# Designing a minibinder for 3-hydroxyacyl-ACP dehydratase

The target was 3-hydroxyacyl-ACP dehydratase from Lactobacillus.

Target sequence: MELNSVQIQAITDYDTPLSFLDKVIQLDETQIQAIANITMGEGFFQGHFPGNPVMPGVLTIQSMVQAAEVYCHEQGIPVPTLSQLKKARFKKMITPGNQLKIILKQTNLEKNKIEFSGEALVNDEIACSANLSFLLND

Starting binder: SMFRNGINKLVYLLAKGYTAEQIIEKAKPFGLDDDIYLLFTPKPSPSSKKDEIDLKMEEVMKMLN

Co-folded model of the target and the binder:
Amino acid sequence: MELNSVQIQAITDYDTPLSFLDKVIQLDETQIQAIANITMGEGFFQGHFPGNPVMPGVLTIQSMVQAAEVYCHEQGIPVPTLSQLKKARFKKMITPGNQLKIILKQTNLEKNKIEFSGEALVNDEIACSANLSFLLND
Amino acid sequence: SMFRNGINKLVYLLAKGYTAEQIIEKAKPFGLDDDIYLLFTPKPSPSSKKDEIDLKMEEVMKMLN
Repeated sequence: MELNSVQIQAITDYDTPLSFLDKVIQLDETQIQAIANITMGEGFFQGHFPGNPVMPGVLTIQSMVQAAEVYCHEQGIPVPTLSQLKKARFKKMITPGNQLKIILKQTNLEKNKIEFSGEALVNDEIACSANLSFLLND
Repeated sequence: SMFRNGINKLVYLLAKGYTAEQIIEKAKPFGLDDDIYLLFTPKPSPSSKKDEIDLKMEEVMKMLN
């Protein structure tokens, strides 16, 4: 299953420029893979590292959260609320204009909780890894 | 609350023009400043004393109150 940016924004309901996923390229019963182009304007990078801007890692984590929201919606799982970030590591520098491939694999599903193992790749190399735990309401 | 979770709120504050330094300062009384520092200025070096982030969103939301 593939989704475009308009379909993703309709699911996640983030305002531009806070919607980071451009495309879902794979979505099945256990995983989601998505493309993120975080081309945030001057506001995220101004005053930090002039001439060598580095993407704040929090934007990469939010892209993973948005992928989990799309996954849950498409699987008929209740809207997830991020409760915990575990073992988040940034393995490579990410610069503005890099394309991220976001891969989330479901590692646990219970009545009130869903968990994922997440990775963000740049040029097919892991730049970020994290485990994400979400509460499921109702 | 208007915000879905602590990560969402951190991203919103950056979009509104808050600096990483302002947010790290808010994190200090809660003992979260090292985790927030790494989240905003990640260092992909194994020589870092702290290279792994563990965050409960409830605690992040409290610090951002």

Every structure and effect here was computed, with outcomes drawn from comparing predicted interfaces rather than from measurement.

## The binder's helices and strand

In round 1, L10I, L39K and L55I severely compromised predicted affinity relative to the starting binder, our working design. The variant could not be placed reliably on the target. Binder Leu39 had hydrogen-bonded through its backbone to target Gly57 and Val58 and rested against Val58 and Phe90. Lysine may have suited that greasy spot poorly, though any of the edits could have been responsible.

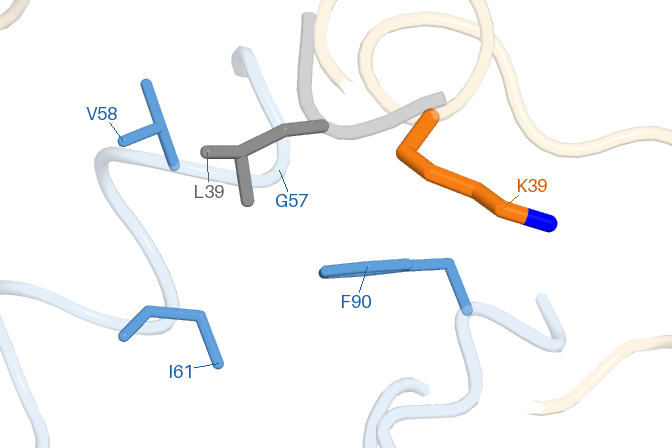
L39K near target Gly57, Val58 and Phe90, with the old side chain gray, the new one orange and target residues blue. Throughout, dashed lines are the polar contacts of just the one model drawn; the text counts only contacts that most of the models share.

With K43L, L55A and M57N applied in round 2, predicted binding was greatly reduced, again without a trustworthy pose. Binder Leu55 and Met57 had formed backbone hydrogen bonds to target Leu85 and Ser83, along a strand. Smaller or more polar side chains perhaps supported that pairing less well.

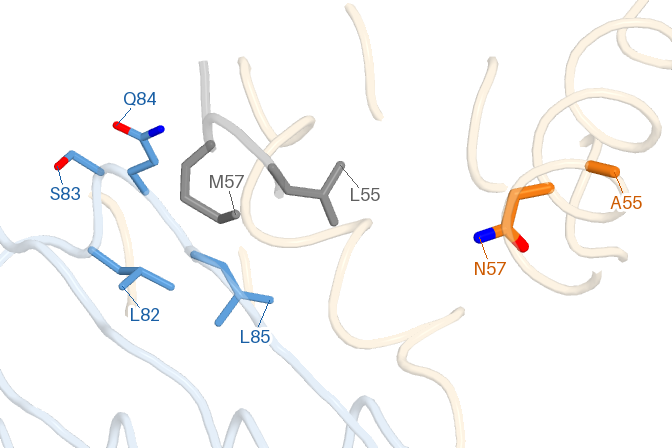
M57N and L55A, laid onto the earlier pose, beside target Leu82 through Leu85.

For the R4M, A20Y and I53E variant of round 3, modelled binding deteriorated sharply, and no dependable complex emerged. Binder Arg4 had hydrogen-bonded to target Tyr14 and the backbone of Thr12 and Asp13, and formed a salt bridge with Glu69. Methionine could supply none of this, while glutamate put a charge where binder Ile53 had met target Phe90.

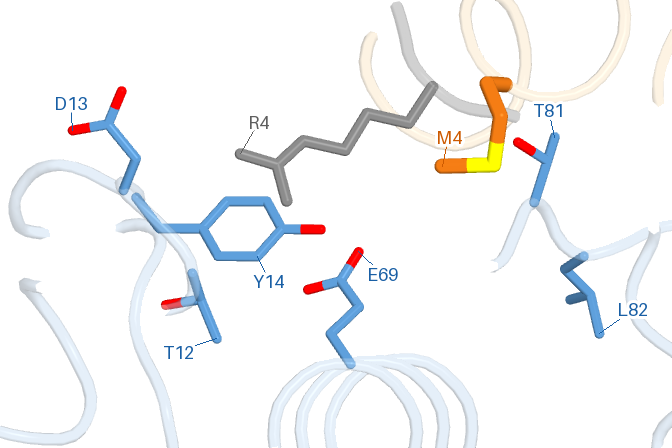
R4M near target Thr12, Asp13, Tyr14 and Glu69.

Round 4's I7V, K43I and L55G weakened predicted affinity drastically. Binder Ile7, in the first helix, had nestled among target Val58, Ile61, Gln62 and Leu82, but the shorter valine reached only Gln62. Binder Gly55 lost the backbone bond to target Leu85, and Arg4 lost its salt bridge. A new contact from binder Ile43 to target Met93 evidently did not compensate.

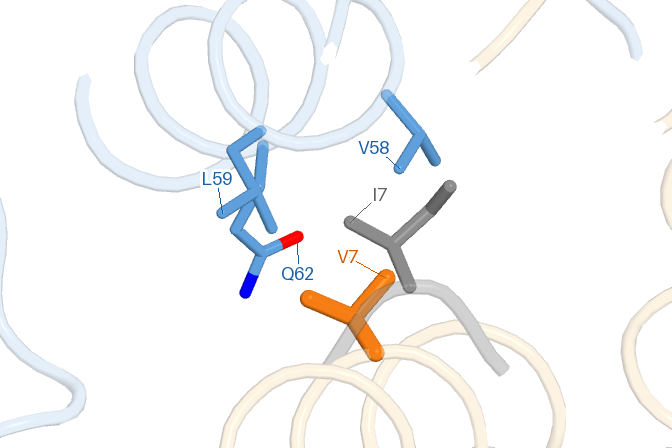
I7V near target Val58, Leu59 and Gln62, with the old binder laid onto the new pose.

## Around target Tyr14 and Val58

With N8D and P42G applied in round 5, predicted binding was enhanced, and this became the working design. Binder Asn8 had only grazed target Tyr14, whereas aspartate, a good hydrogen-bond acceptor, bonded to it, and binder Arg4 stopped doing so. Gly42 gave up most of the proline's contact with target Phe90, but nearby binder Phe40 gained a backbone bond to target Gly57, and Thr41 met target Phe49. Glycine's flexibility may have let that stretch settle, though neither edit was tested alone.

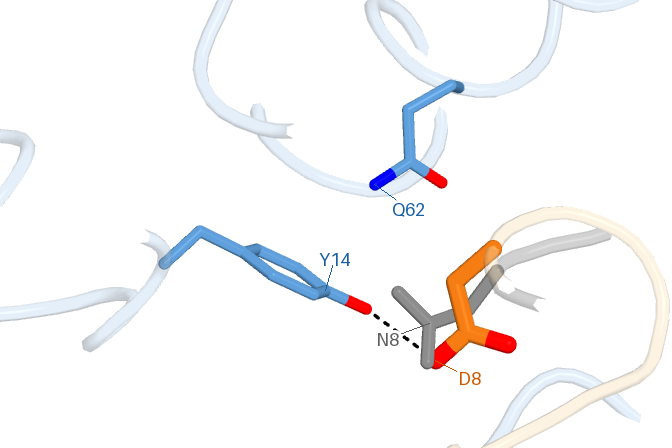
N8D beside target Tyr14 and Gln62.

For round 6's V11I and D54G, binding probably persisted unchanged, so the working design stayed. Binder Ile11 kept the contacts with target Val58, Leu59 and Gln62 but lost Leu18, Phe20 and Phe44. Gly54 dropped the aspartate's hydrogen bond to the backbone of target Lys87, suggesting that bond was dispensable.

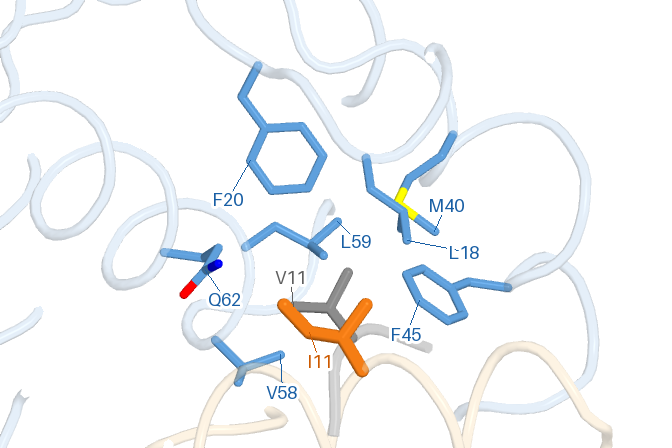
V11I among target Leu18, Phe20, Val58, Leu59 and Gln62.

T41K and D54L, in round 7, badly compromised predicted affinity and left the pose uncertain. Since glycine had been tolerated at binder position 54, losing the bond to target Lys87 was an unlikely sole cause. Leucine's bulk, or a lysine where binder Thr41 had touched target Phe49, may have mattered more.

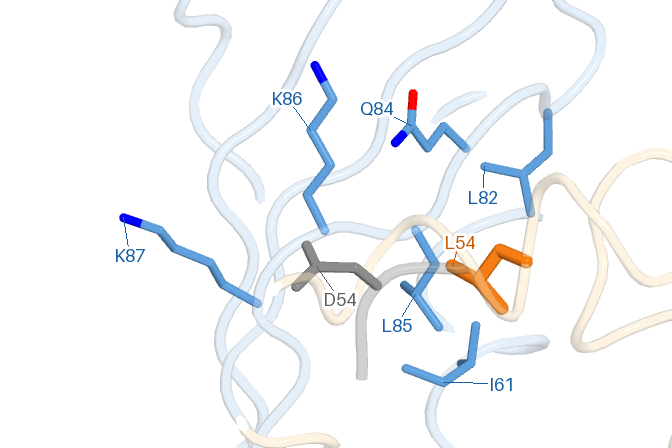
D54L, laid onto the earlier pose, beside target Gln84 through Lys87.

With I7Y and F40S in round 8, modelled binding fell steeply. Binder Tyr7 kept the isoleucine's partners and hydrogen-bonded to the backbone of target Val58. However, Ser40 lost the phenylalanine's hold on target Val58 and Gly57, and binder Arg4 came away from target Thr12, Asp13 and Tyr14. The larger ring may have nudged the helix, while serine offered Val58 little nonpolar cover.

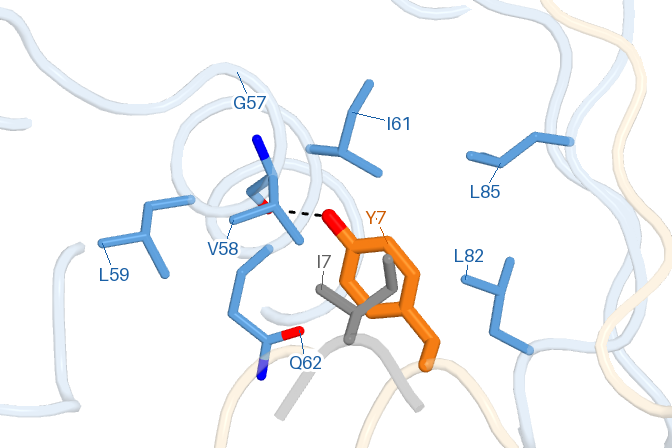
I7Y among target Val58, Ile61, Gln62 and Leu82.

For L10F and L55T in round 9, predicted binding deteriorated greatly. Binder Phe10 reached target Pro56 as well as Val58, and Thr55 kept the backbone bond to target Leu85 while adding side-chain contact. Elsewhere, binder Asn5 lost target Leu82 and Ile7 lost target Ile61, but these trades did not clearly explain so large a drop.

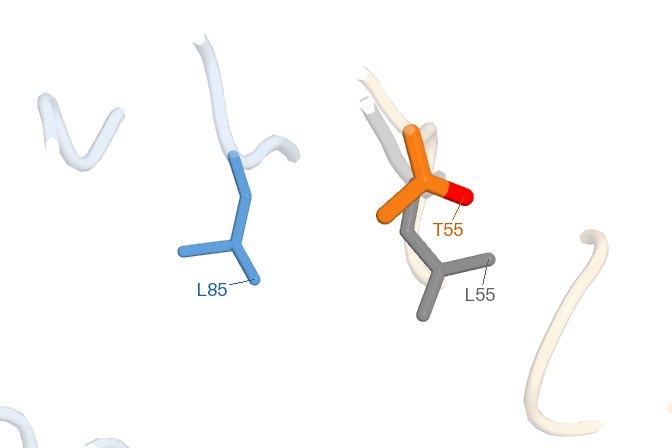
L55T beside target Leu85.

Round 10's D8N, V11I and K56T spared predicted affinity and were not carried forward. Binder Asn8 left target Tyr14 to touch Leu18 and hydrogen-bond with Gln62. Ile11 again held target Val58, Leu59 and Gln62, and Thr56 met target Gln84 as lysine had. Position 8 apparently had more than one acceptable polar partner.

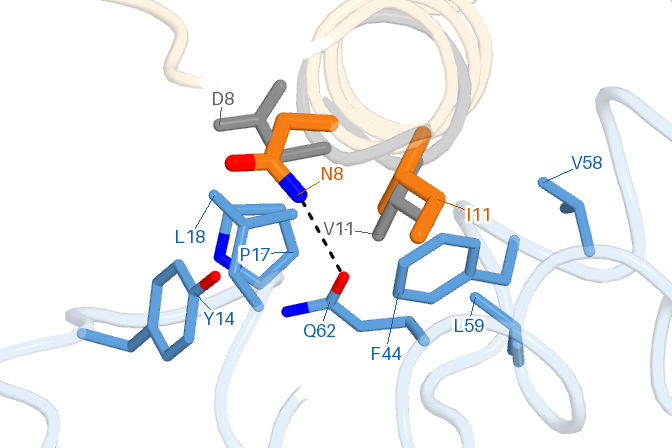
V11I and D8N near target Tyr14, Leu18, Val58 and Gln62.

With N5K, V11A and L39T in round 11, expected binding was much reduced. Binder Lys5 lost the asparagine's contact with target Leu82, and Ala11 retained only target Leu59 from the valine's broad patch. Thr39 preserved its backbone bonds but no longer reached target Phe90. Shrinking these side chains plausibly left nonpolar surface uncovered.

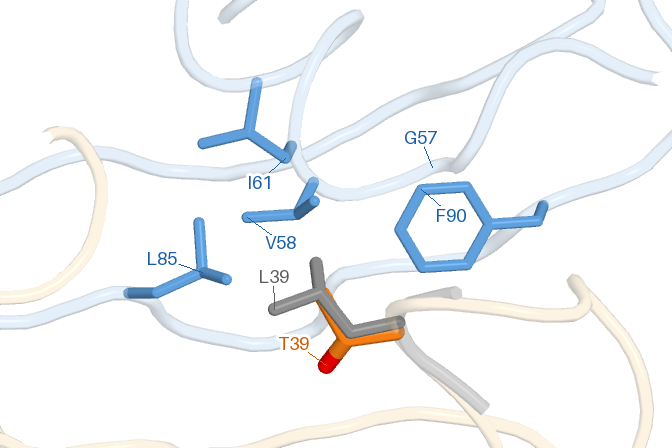
L39T near target Gly57, Val58 and Phe90.

## The target's Gly57 region and Ser83 to Phe90 stretch

For F40L and E52L in round 12, modelled binding held steady, and the working design stood. Binder Leu40 still lay against target Val58, though without the backbone bond to Gly57. Leu52 stayed against target Lys87 and Arg89 but gave up the salt bridge to Arg89. Neither polar link seemed essential, although new contacts from binder Leu38 and Ile53 to target Phe90 may have offset the losses.

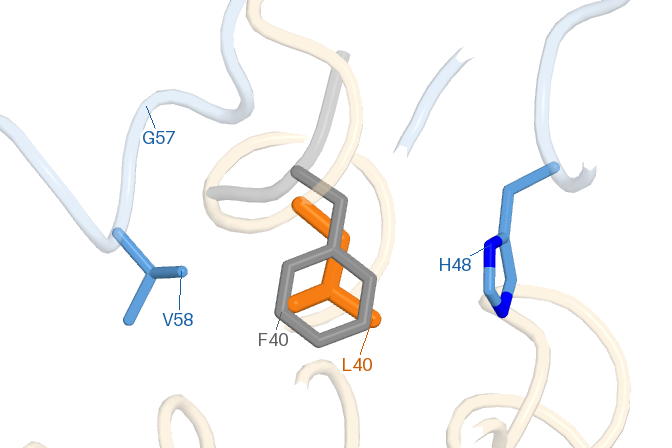
F40L near target His48, Gly57 and Val58.

In round 13, K9L, I36L and K56D boosted predicted affinity, giving a new working design. Binder positions 9 and 36 had no persistent target contact before or after, and Asp56 only brushed target Gln84, which lysine had leaned on. Binder Arg4 regained its hydrogen bond to target Tyr14, and Asp8 now bonded to target Gln62. The benefit may have been indirect, through the binder's fold or charge, and no single edit could be credited.

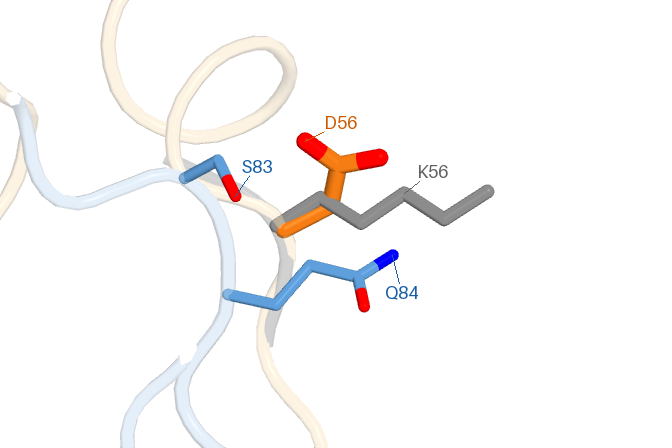
K56D beside target Ser83 and Gln84.

With L38M, L55Y and M57P in round 14, predicted binding dropped heavily. Binder Met38 stayed marginal to target Phe90, and Tyr55 kept its bond to target Leu85. Pro57 remained against target Leu82 and Ser83 but lost the backbone hydrogen bond to Ser83. Proline lacks an amide hydrogen, so it may have frayed the end of the strand pairing.

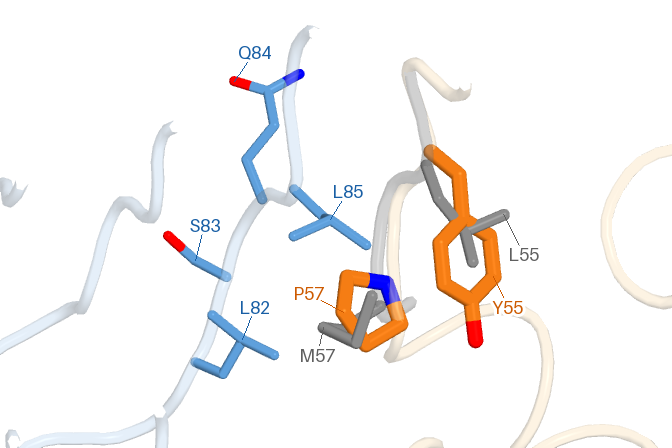
M57P and L55Y along target Leu82 through Leu85.

For round 15's R4M, L14Y and L55A, computed binding deteriorated severely. Binder Tyr14 added hydrogen bonds to target His48 and the backbone of Phe44, and Ala55 kept its bond to target Leu85. Met4, however, lost the arginine's entire network, from target Thr12 to Glu69. That was a likely cost, though L55A had also accompanied an earlier decline.

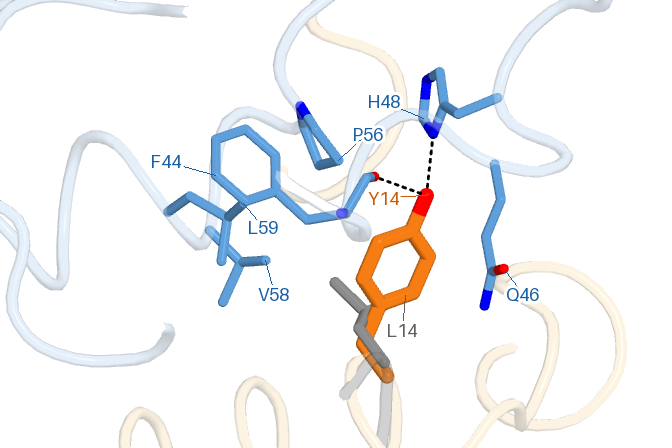
L14Y near target Phe44, His48 and Pro56.

L38I, L39I and F40P, in round 16, strongly compromised predicted affinity. Binder Ile38 gained firmer contact with target Phe90, but Ile39 lost the backbone bond to target Val58. Pro40 left target Gly57 and Val58 for a backbone bond to His48. Beta-branched residues and proline restrict the backbone, which may have spoiled the fit here.

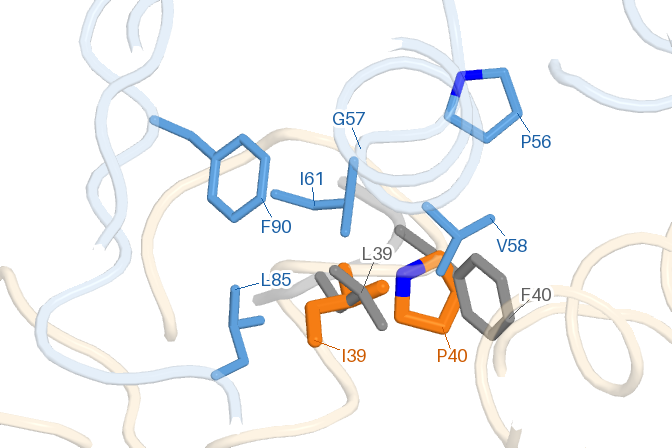
L39I and F40P near target Gly57, Val58 and Phe90.

With F40E and K43G in round 17, modelled binding was greatly reduced. Binder Glu40 only skimmed target Met55 through Val58, while Gly43 lost a faint contact with target Met93. Set beside serine, proline and the tolerated leucine, this suggested that position 40 needed a sizeable hydrophobic side chain against Val58.

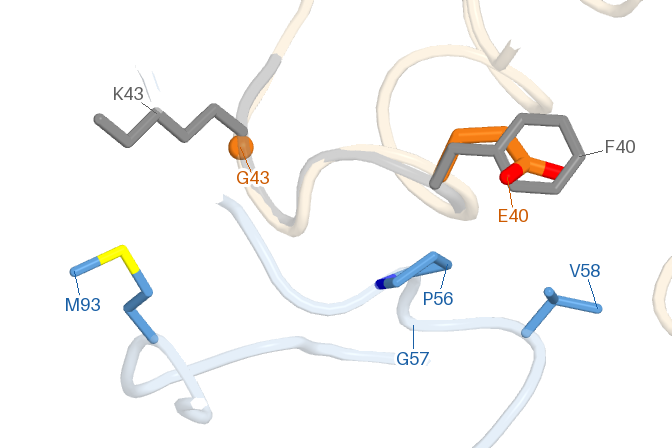
F40E and K43G near target Pro56, Gly57, Val58 and Met93.

For D8N, I53K and L55A in round 18, predicted binding worsened dramatically. The binder shifted, and its Lys53 lost the isoleucine's backbone bonds to target Lys87 and Ala88, perhaps repelled by that basic stretch. Binder Ala55 kept its bond to target Leu85, but Asn8 lost its bond to target Gln62, and Arg4 its salt bridge to target Glu69.

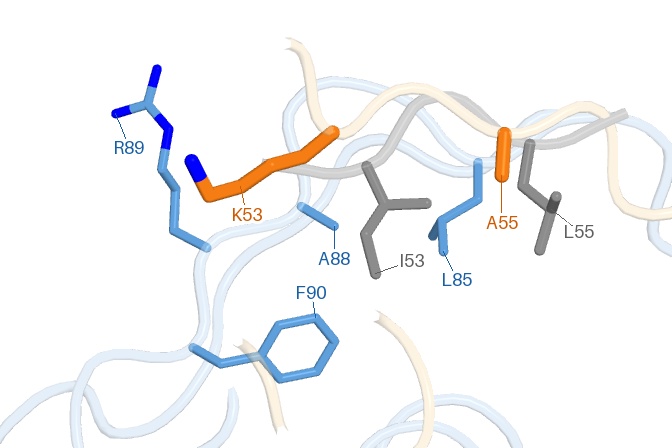
I53K and L55A beside target Leu85, Ala88, Arg89 and Phe90.

## What the target asks of a binder

The best design came from round 13 and carried N8D, K9L, I36L, P42G and K56D. Its interface was modelled with confidence, and its predicted binding was far better than the starting binder's.

Final binder: SMFRNGIDLLVYLLAKGYTAEQIIEKAKPFGLDDDLYLLFTGKPSPSSKKDEIDLDMEEVMKMLN

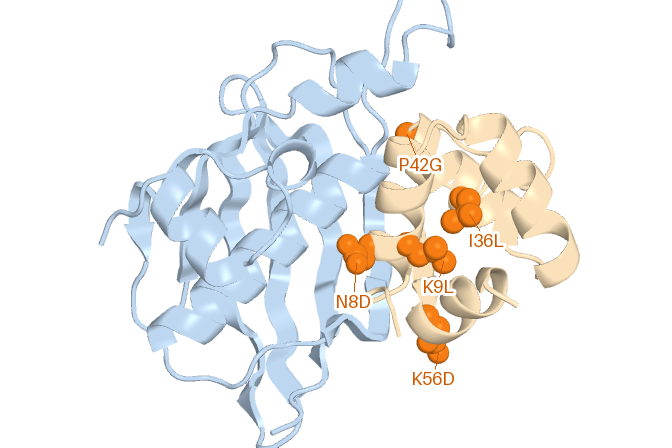
The final complex, with the target pale blue, the binder pale orange and side chains changed from the start as orange spheres.

The predictions favored hydrophobic cover for the target patch around Val58, Leu59, Ile61 and Phe90, supplied by binder Ile7, Leu10, Leu39 and Phe40, with Val11 alongside and Leu14 and Ala15 against target Phe44. Isoleucine was tolerated at binder position 11 and leucine at 40. Small or charged replacements in this patch accompanied large predicted losses, as did aromatics at positions 7, 10 and 14.

They also favored binder Arg4 reaching target Thr12, Asp13, Tyr14 and Glu69, with a small polar residue at position 8, aspartate in the best design.

Finally, they favored backbone pairing of binder Ile53, Leu55 and Met57 with the target strand from Ser83 to Ala88. Every variant that replaced Leu55 fared far worse, even when its backbone bond survived, while positions 52 and 56 were more forgiving. Because edits always came in groups, these preferences remain inferences, but the predictions argued against charge at binder positions 39, 40 and 53, proline at 40 or 57, and trading these anchors for extra contacts elsewhere.